Side-chain chemistry of a minibinder against a Streptomyces ANTAR domain protein

A binder at this site has to cover nonpolar side chains while accommodating the charged groups scattered around them. The target, an ANTAR domain-containing protein from an unclassified Streptomyces, presents a helix on which leucines and valines lie among polar residues, and a second helix and loop that mix aromatic rings with acids and bases. The starting binder has 74 residues in three helices. All structures and binding outcomes here are predicted by computation, and none is measured.

Target sequence: MTDEDFPDDKVAALQEEVAALQEEVDQLRQAVISHAVIDQAIGVLIAVRGLRSDEGWNVLREVSQHTNIKVREIARHVLWWAHSGWLLPEIRPKLHAAVVNARRARREAEAAFRQDDRADGSGQPAGRGSPR

Starting binder sequence: SIDYKKILKESIKEIKKELKKLGAPDKYKKLFAKYADEALDAAENKNLSDEQLKEKIYFLHYVKKKIVERVRAQ

Predicted structure:
């Protein structure tokens, strides 16, 4: 496609969309919505990484601990990542590791539950939580 | 310590390379360059905090993402 075949209206529409995001980003910086930011970040992790709600919280906490960045700020980075598709290099490997750890813990808990469920009545297994 | 001005410059370089490889129309590459130049000017001349620098970096990656989406929709 040549520039002659690419109307200026499409460039102008992109410029307007970018300006609208700049305004949205300014609103996300407001401190009054900081609790919502954590919940929204958990929602992103659920939707994008297939985590459970409690796993999303634990991932944010783990990343916070390993980066020494407050959980609310980690949540803001997760929301920026949801919009931009890019995550700061100082956070990205910690987030990846935390997600892998959460998935491993889930697999181990499910395996342990299956073993306990097969126990021949020698004791009641303490379930780690409700079946999903 | 983390040098966010360096990350900004690296991001601009990487995005320009990606847009060239994508074959993005010149008007989109010029639009990105305008935002990238504004971010660099702000970083050099306005005494930005680390948080402001991070926001500039994320914003440029967002602009790149939107350009890529529009090119692929053609």

Each design is made from, and compared with, the best one so far, called the parent sequence.

Relative to the starting sequence, the design with I to R at position 7 and E to R at position 51 is predicted to bind about the same. In the first helix, R7 keeps the contact with target W86, reaches L88 and P89, and forms a salt bridge with E90. In the third helix, R51 lies against target W80 but exchanges one like-charge neighbour, E73, for another, R76, which may limit any gain. The parent sequence stays.

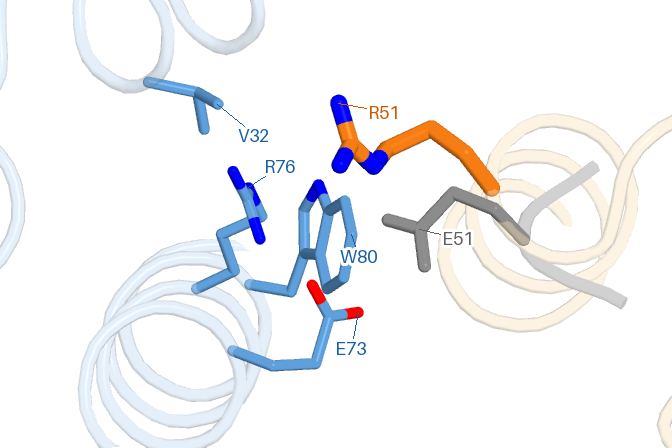
E to R at position 51, with the old side chain gray, the new one orange, and target E73, R76 and W80 blue. Only one of the repeated predictions is pictured each time, with dashes for its possible hydrogen bonds; the discussion ignores those that don't recur across predictions.

Once I to R at position 7, E to R at position 51, K to A at position 54 and Q to S at position 74 are introduced, the predicted interaction strengthens greatly. Binder K54 pairs with target E73 and touches H77 and L88; the small A54 rests on target W80, and R51 takes over the salt bridge to E73. Position 74 only grazes the target either way. Since the arginines alone change little, a plausible inference is that removing the lysine frees E73 for R51, although the substitution at 74 is not separated from it. All four are carried forward.

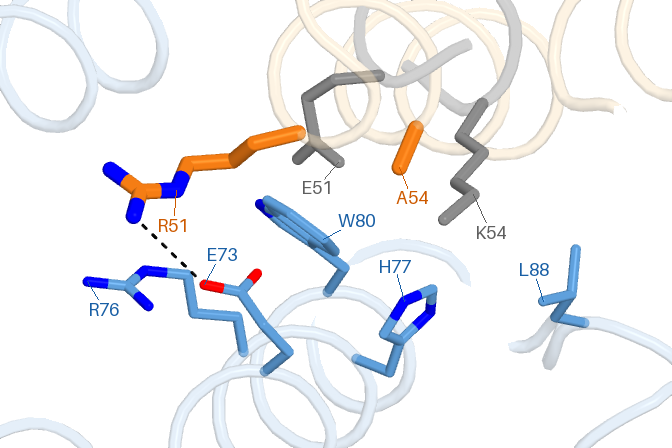
E to R at position 51 and K to A at position 54, with target E73, R76, H77 and W80.

The binder with Y to M at position 28 and K to L at position 56 is predicted to underperform the parent sequence by a wide margin. In the second helix, Y28 spans target F6, V11 and L14, whereas M28 reaches only L14, and nearby backbone hydrogen bonds to target D3 disappear. Poorer coverage may contribute, but so may position 56, despite having no lasting target contact.

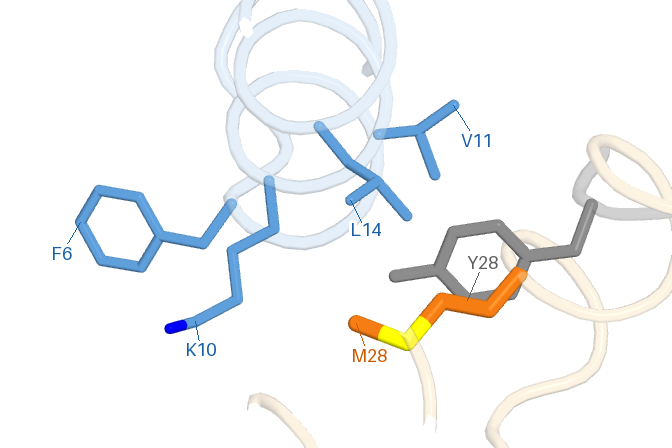
Y to M at position 28, with target F6, V11 and L14.

Relative to the parent sequence, D to N at position 26 with F to W at position 59 gives about the same predicted binding. Binder N26 replaces a like-charge approach to target D3 with a hydrogen bond, though binder K27 loses its backbone bond to D3. W59 covers target V18 and Q22 just as phenylalanine does, so the larger ring seems to add little. Neither is kept.

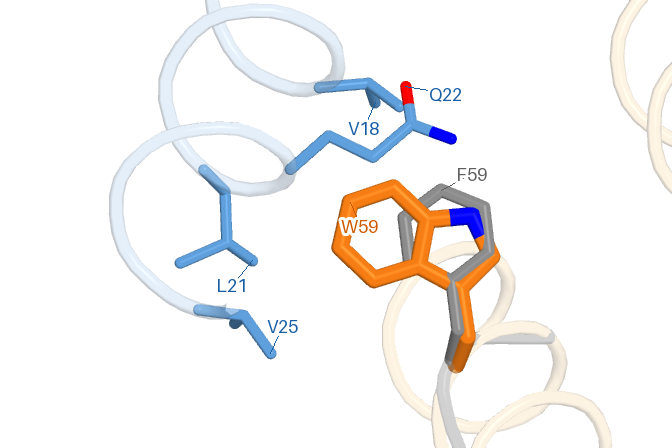
F to W at position 59, with target V18, L21, Q22 and V25.

Once R to K at position 7 and Y to N at position 58 are introduced, the modelled interaction weakens. Binder Y58, in the third helix, sits among target H77, W80 and W86 and hydrogen-bonds to H77 and the L88 backbone. The shorter N58 still touches the tryptophans and bonds to target S84, but loses the tyrosine's hydrogen bonds. K7 retains the bridge to target E90 while leaving W86 and P89. Either loss could matter.

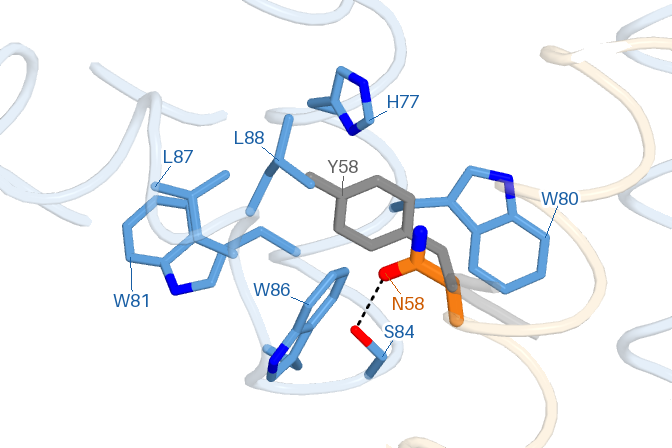
Y to N at position 58, with target H77, W80, S84, W86 and L88.

The binder with E to W at position 55, Y to K at position 62, K to S at position 65 and R to M at position 70 is expected to underperform the parent sequence. W55 and M70 still lie against the target but give up salt bridges to its R29 and E17, respectively. K62 and S65 both hydrogen-bond to the target backbone, at H83 and S84, so the lost charge pairs are the more evident possible cost.

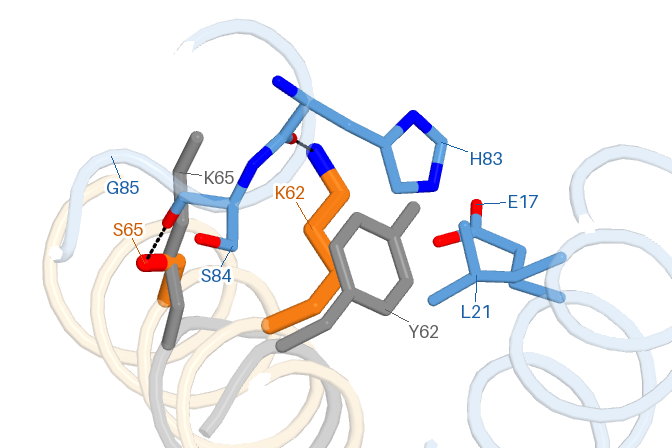
Y to K at position 62 and K to S at position 65, with target L21, H83 and S84.

Relative to the parent sequence, the design with Y to K at position 35 and K to Q at position 66 is predicted to bind better. K35 touches target V18 as the tyrosine does, presumably through its hydrocarbon stem. Q66 moves from target L14 and E17 onto L21, surrendering a salt bridge. These contacts do not readily explain the gain. Both substitutions join the parent sequence.

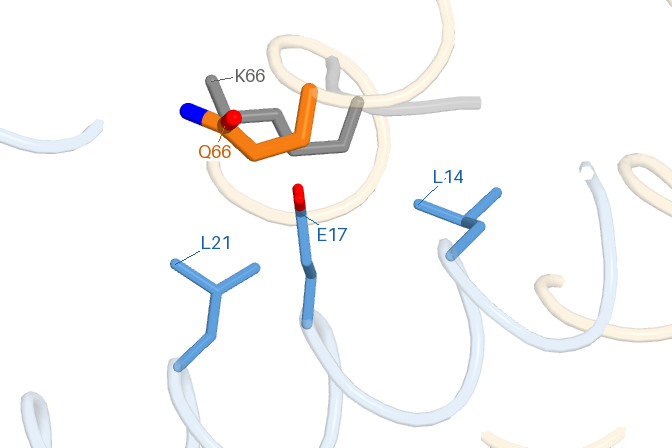
K to Q at position 66, with target L14, E17 and L21.

Once K to R at position 34, R to V at position 51, Y to N at position 58 and Q to L at position 66 are introduced, the computed interaction weakens sharply. N58 again lacks the hydrogen bonds to target H77 and L88, and V51 loses target W80 and the E73 salt bridge. L66 shifts from target L21 to E17, while position 34 stays off the interface. The losses at 51 and 58 may compound each other.

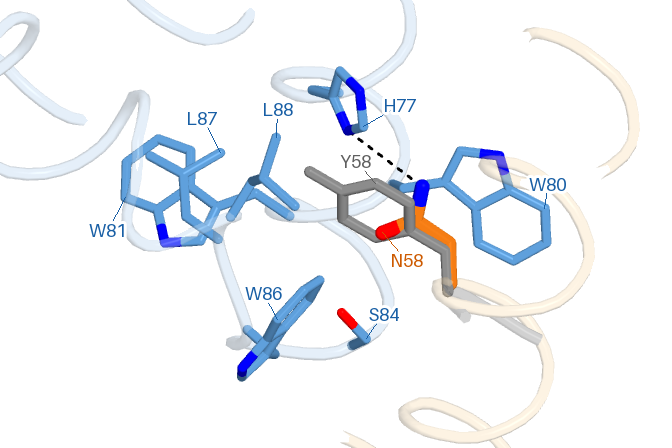
Y to N at position 58, with target H77, W80, W86 and L88.

The binder with Y to L at position 58 and R to D at position 70 is predicted to fall far short of the parent sequence. It cannot be placed reliably on the target, so its contacts are unknown. Chemically, leucine lacks the tyrosine's ring and hydroxyl, and aspartate would put a negative charge where R70 pairs with target E17.

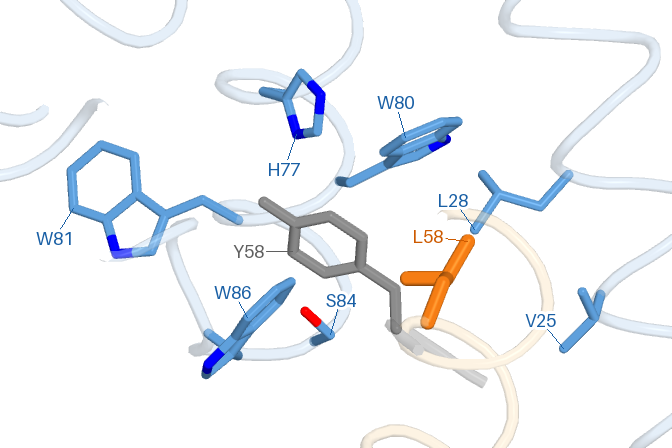
Y to L at position 58, with target H77, W80 and W86.

Relative to the parent sequence, E to T at position 55 with Y to E at position 58 gives far worse predicted binding. Here too the bound arrangement is uncertain. Threonine cannot keep the salt bridge to target R29, and a glutamate between target W80 and W86 would probably be costly to strip of water.

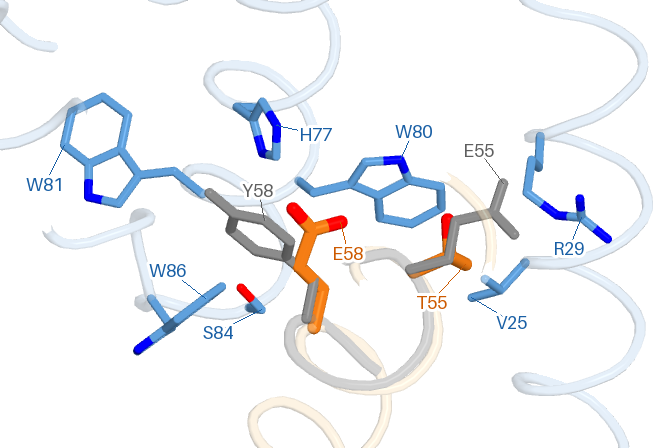
Y to E at position 58 and E to T at position 55, with target R29, H77, W80 and W86.

Once E to Y at position 14, L to I at position 31, R to K at position 51 and Y to W at position 62 are introduced, the predicted interaction weakens. K51 loses target E73 and W80 yet remains beside the positive R76, and binder K65 loses its bond to the target H83 backbone. These losses may outweigh the wider reach of W62, to target E17 and V18, and of I31, to target Q15. Binder position 14 makes no lasting contact.

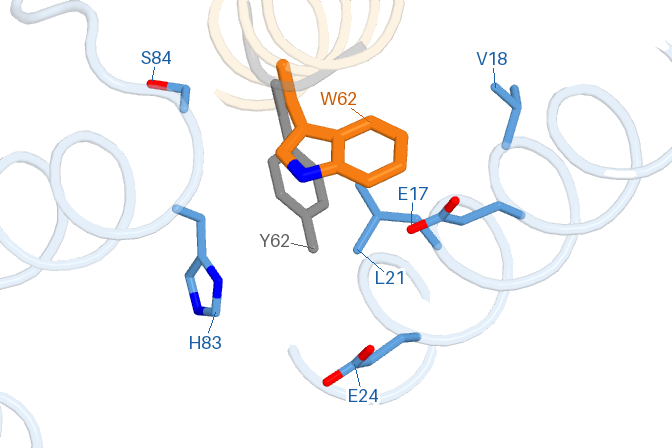
Y to W at position 62, with target E17, V18, L21, H83 and S84.

The binder with Y to F at position 28 and H to S at position 61 is expected to underperform the parent sequence severely. The contacts do not account for this: F28 adds target F6 and V11 to L14, and S61 still touches target W86. The tyrosine hydroxyl or the histidine ring may matter in a way that proximity does not reveal.

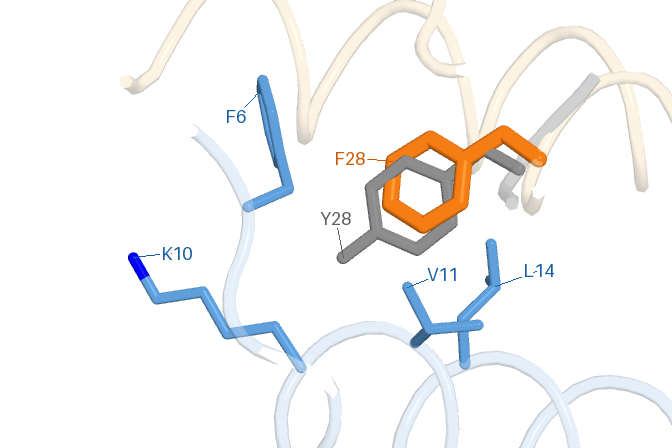
Y to F at position 28, with target F6, V11 and L14.

Relative to the parent sequence, the design with S to I at position 11, Y to M at position 62, R to F at position 70 and S to E at position 74 is predicted to bind far worse. No dependable complex emerges. Binder positions 11 and 74 have little or no contact to lose, so likelier causes are removal of the ring lying on target L21, H83 and S84, or of the charge paired with target E17.

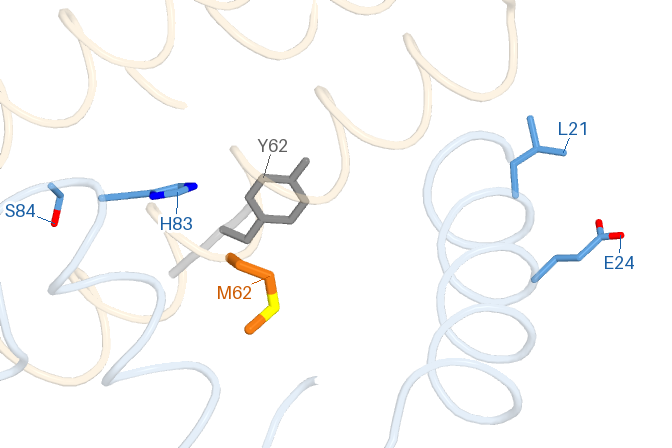
Y to M at position 62, with target L21, H83 and S84.

Once R to F at position 7 and K to R at position 65 are introduced, the modelled interaction weakens. F7 lies along target L88, P89 and E90, but leaves W86 and cannot form a salt bridge. R65 adds a hydrogen bond to the target A82 backbone, so the losses at position 7 seem the likelier cause.

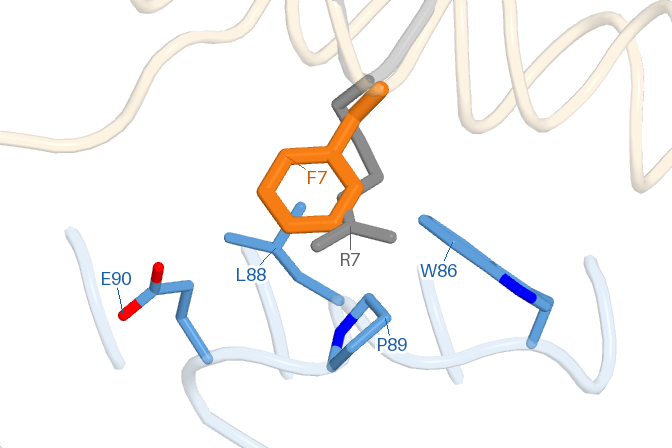
R to F at position 7, with target W86, L88, P89 and E90.

The binder with R to L at position 7, R to E at position 51, E to I at position 55 and S to A at position 74 is predicted to trail far behind the parent sequence. The first three remove salt bridges to target E90, E73 and R29, respectively. E51 pairs with target R76 instead, I55 reaches target V25 and A74 touches target F6, apparently without making up the difference.

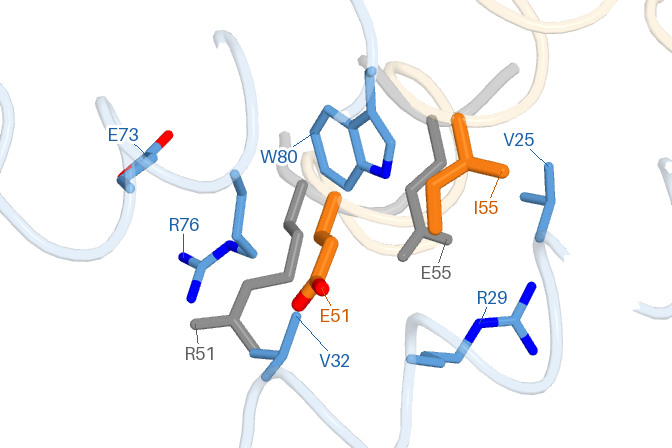
R to E at position 51 and E to I at position 55, with target R29, E73, R76 and W80.

Relative to the parent sequence, S to V at position 11, Y to V at position 58, H to Y at position 61 and Q to F at position 66 together give far worse predicted binding. The binder's placement is unresolved. Valine is probably too short to fill the tyrosine's space and has no hydroxyl, while the larger residues at 61 and 66 might crowd target W86 and L21.

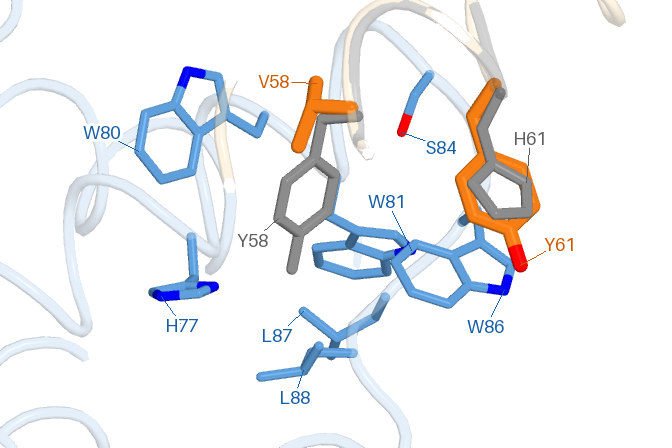
Y to V at position 58 and H to Y at position 61, laid onto the parent's pose, with target H77, W80 and W86.

Once E to L at position 14, R to I at position 51, F to S at position 59 and Y to R at position 62 are introduced, the predicted interaction persists almost unaltered. I51 touches target E73, R76 and W80 without a charge, perhaps shedding attraction and repulsion together. S59 lets go of target L21, Q22 and V25, R62 keeps target H83 and S84 but not L21, and binder position 14 remains off the interface. Why these losses cost so little is unclear. The parent sequence is retained.

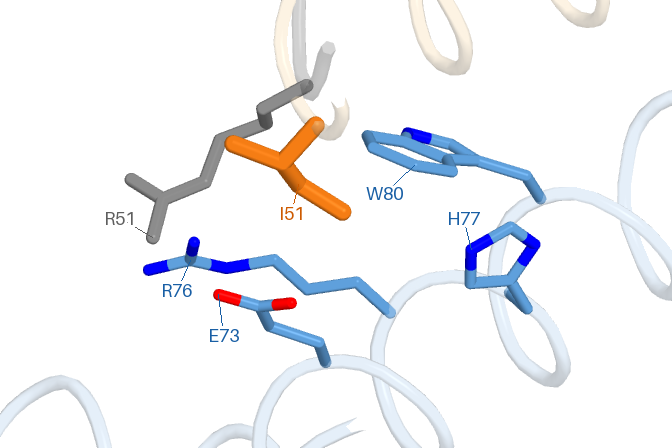
R to I at position 51, with target E73, R76 and W80.

The binder with K to Y at position 34, I to Y at position 57, Y to A at position 58 and R to S at position 70 is expected to underperform the parent sequence greatly. Its position on the target is too uncertain to assign contacts. A58 would vacate the aromatic cluster, S70 would forfeit the bridge to target E17, and Y57 would add bulk beside target W86. Position 34 has no regular contact in the parent.

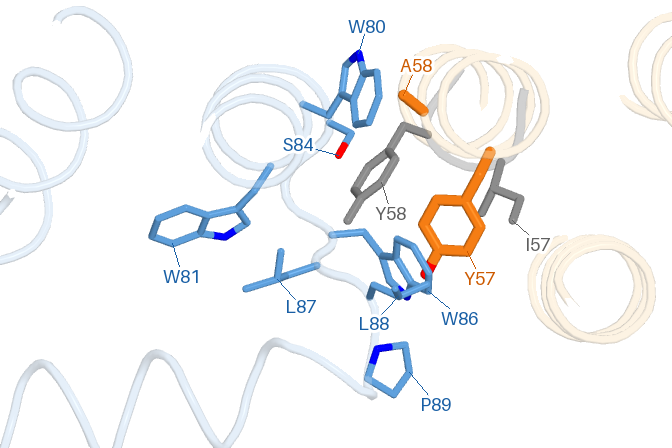
Y to A at position 58 and I to Y at position 57, laid onto the parent's pose, with target W80, W86 and L88.

Relative to the parent sequence, the design with Y to L at position 4 and Y to L at position 28 is predicted to bind worse. Binder L4 keeps the contact with target L88, while binder L28 moves from target L14 to F6 and V11, and binder Y62 loses target H83. A shift in how the binder sits may be responsible, but neither substitution is isolated.

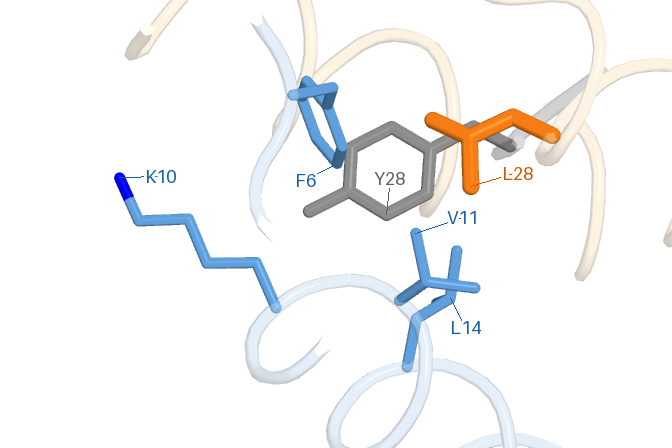
Y to L at position 28, with target F6, V11 and L14.

The best design overall is the seventh, which has a confidently modelled interface and is predicted to bind far better than the start. It carries I to R at position 7, Y to K at position 35, E to R at position 51, K to A at position 54, K to Q at position 66 and Q to S at position 74.

Final binder sequence: SIDYKKRLKESIKEIKKELKKLGAPDKYKKLFAKKADEALDAAENKNLSDRQLAEKIYFLHYVKKQIVERVRAS

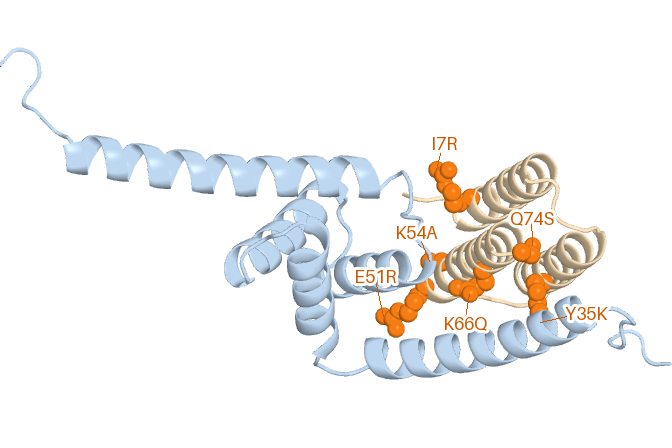
The final complex, with the target pale blue, the binder pale orange and side chains that differ from the start as orange spheres.

The predictions favor an interface centred on the binder's third helix, with tyrosine at position 58 setting its ring among target H77, W80 and W86 and hydrogen-bonding to H77 and the L88 backbone. Every design with a smaller, aliphatic or acidic residue there fares worse, as does every design replacing binder Y28 near target L14, even with phenylalanine. Substitutions always come in groups, so these preferences are inferred from recurring patterns.

Around that centre, the predictions favor long charged side chains that both cover surface and form salt bridges: binder R7 with target E90, E55 with target R29, and R70 with target E17. Binder R51 does well alongside a small A54, though isoleucine at 51 is tolerated in one combination, and position 59 appears permissive. K35 and Q66 are favored as a pair against target V18 and L21. The predictions argue against replacing Y58 or Y28, against trading the charges at 7, 55 and 70 for hydrophobic bulk, and against assuming that a side chain is better because it touches more of the target.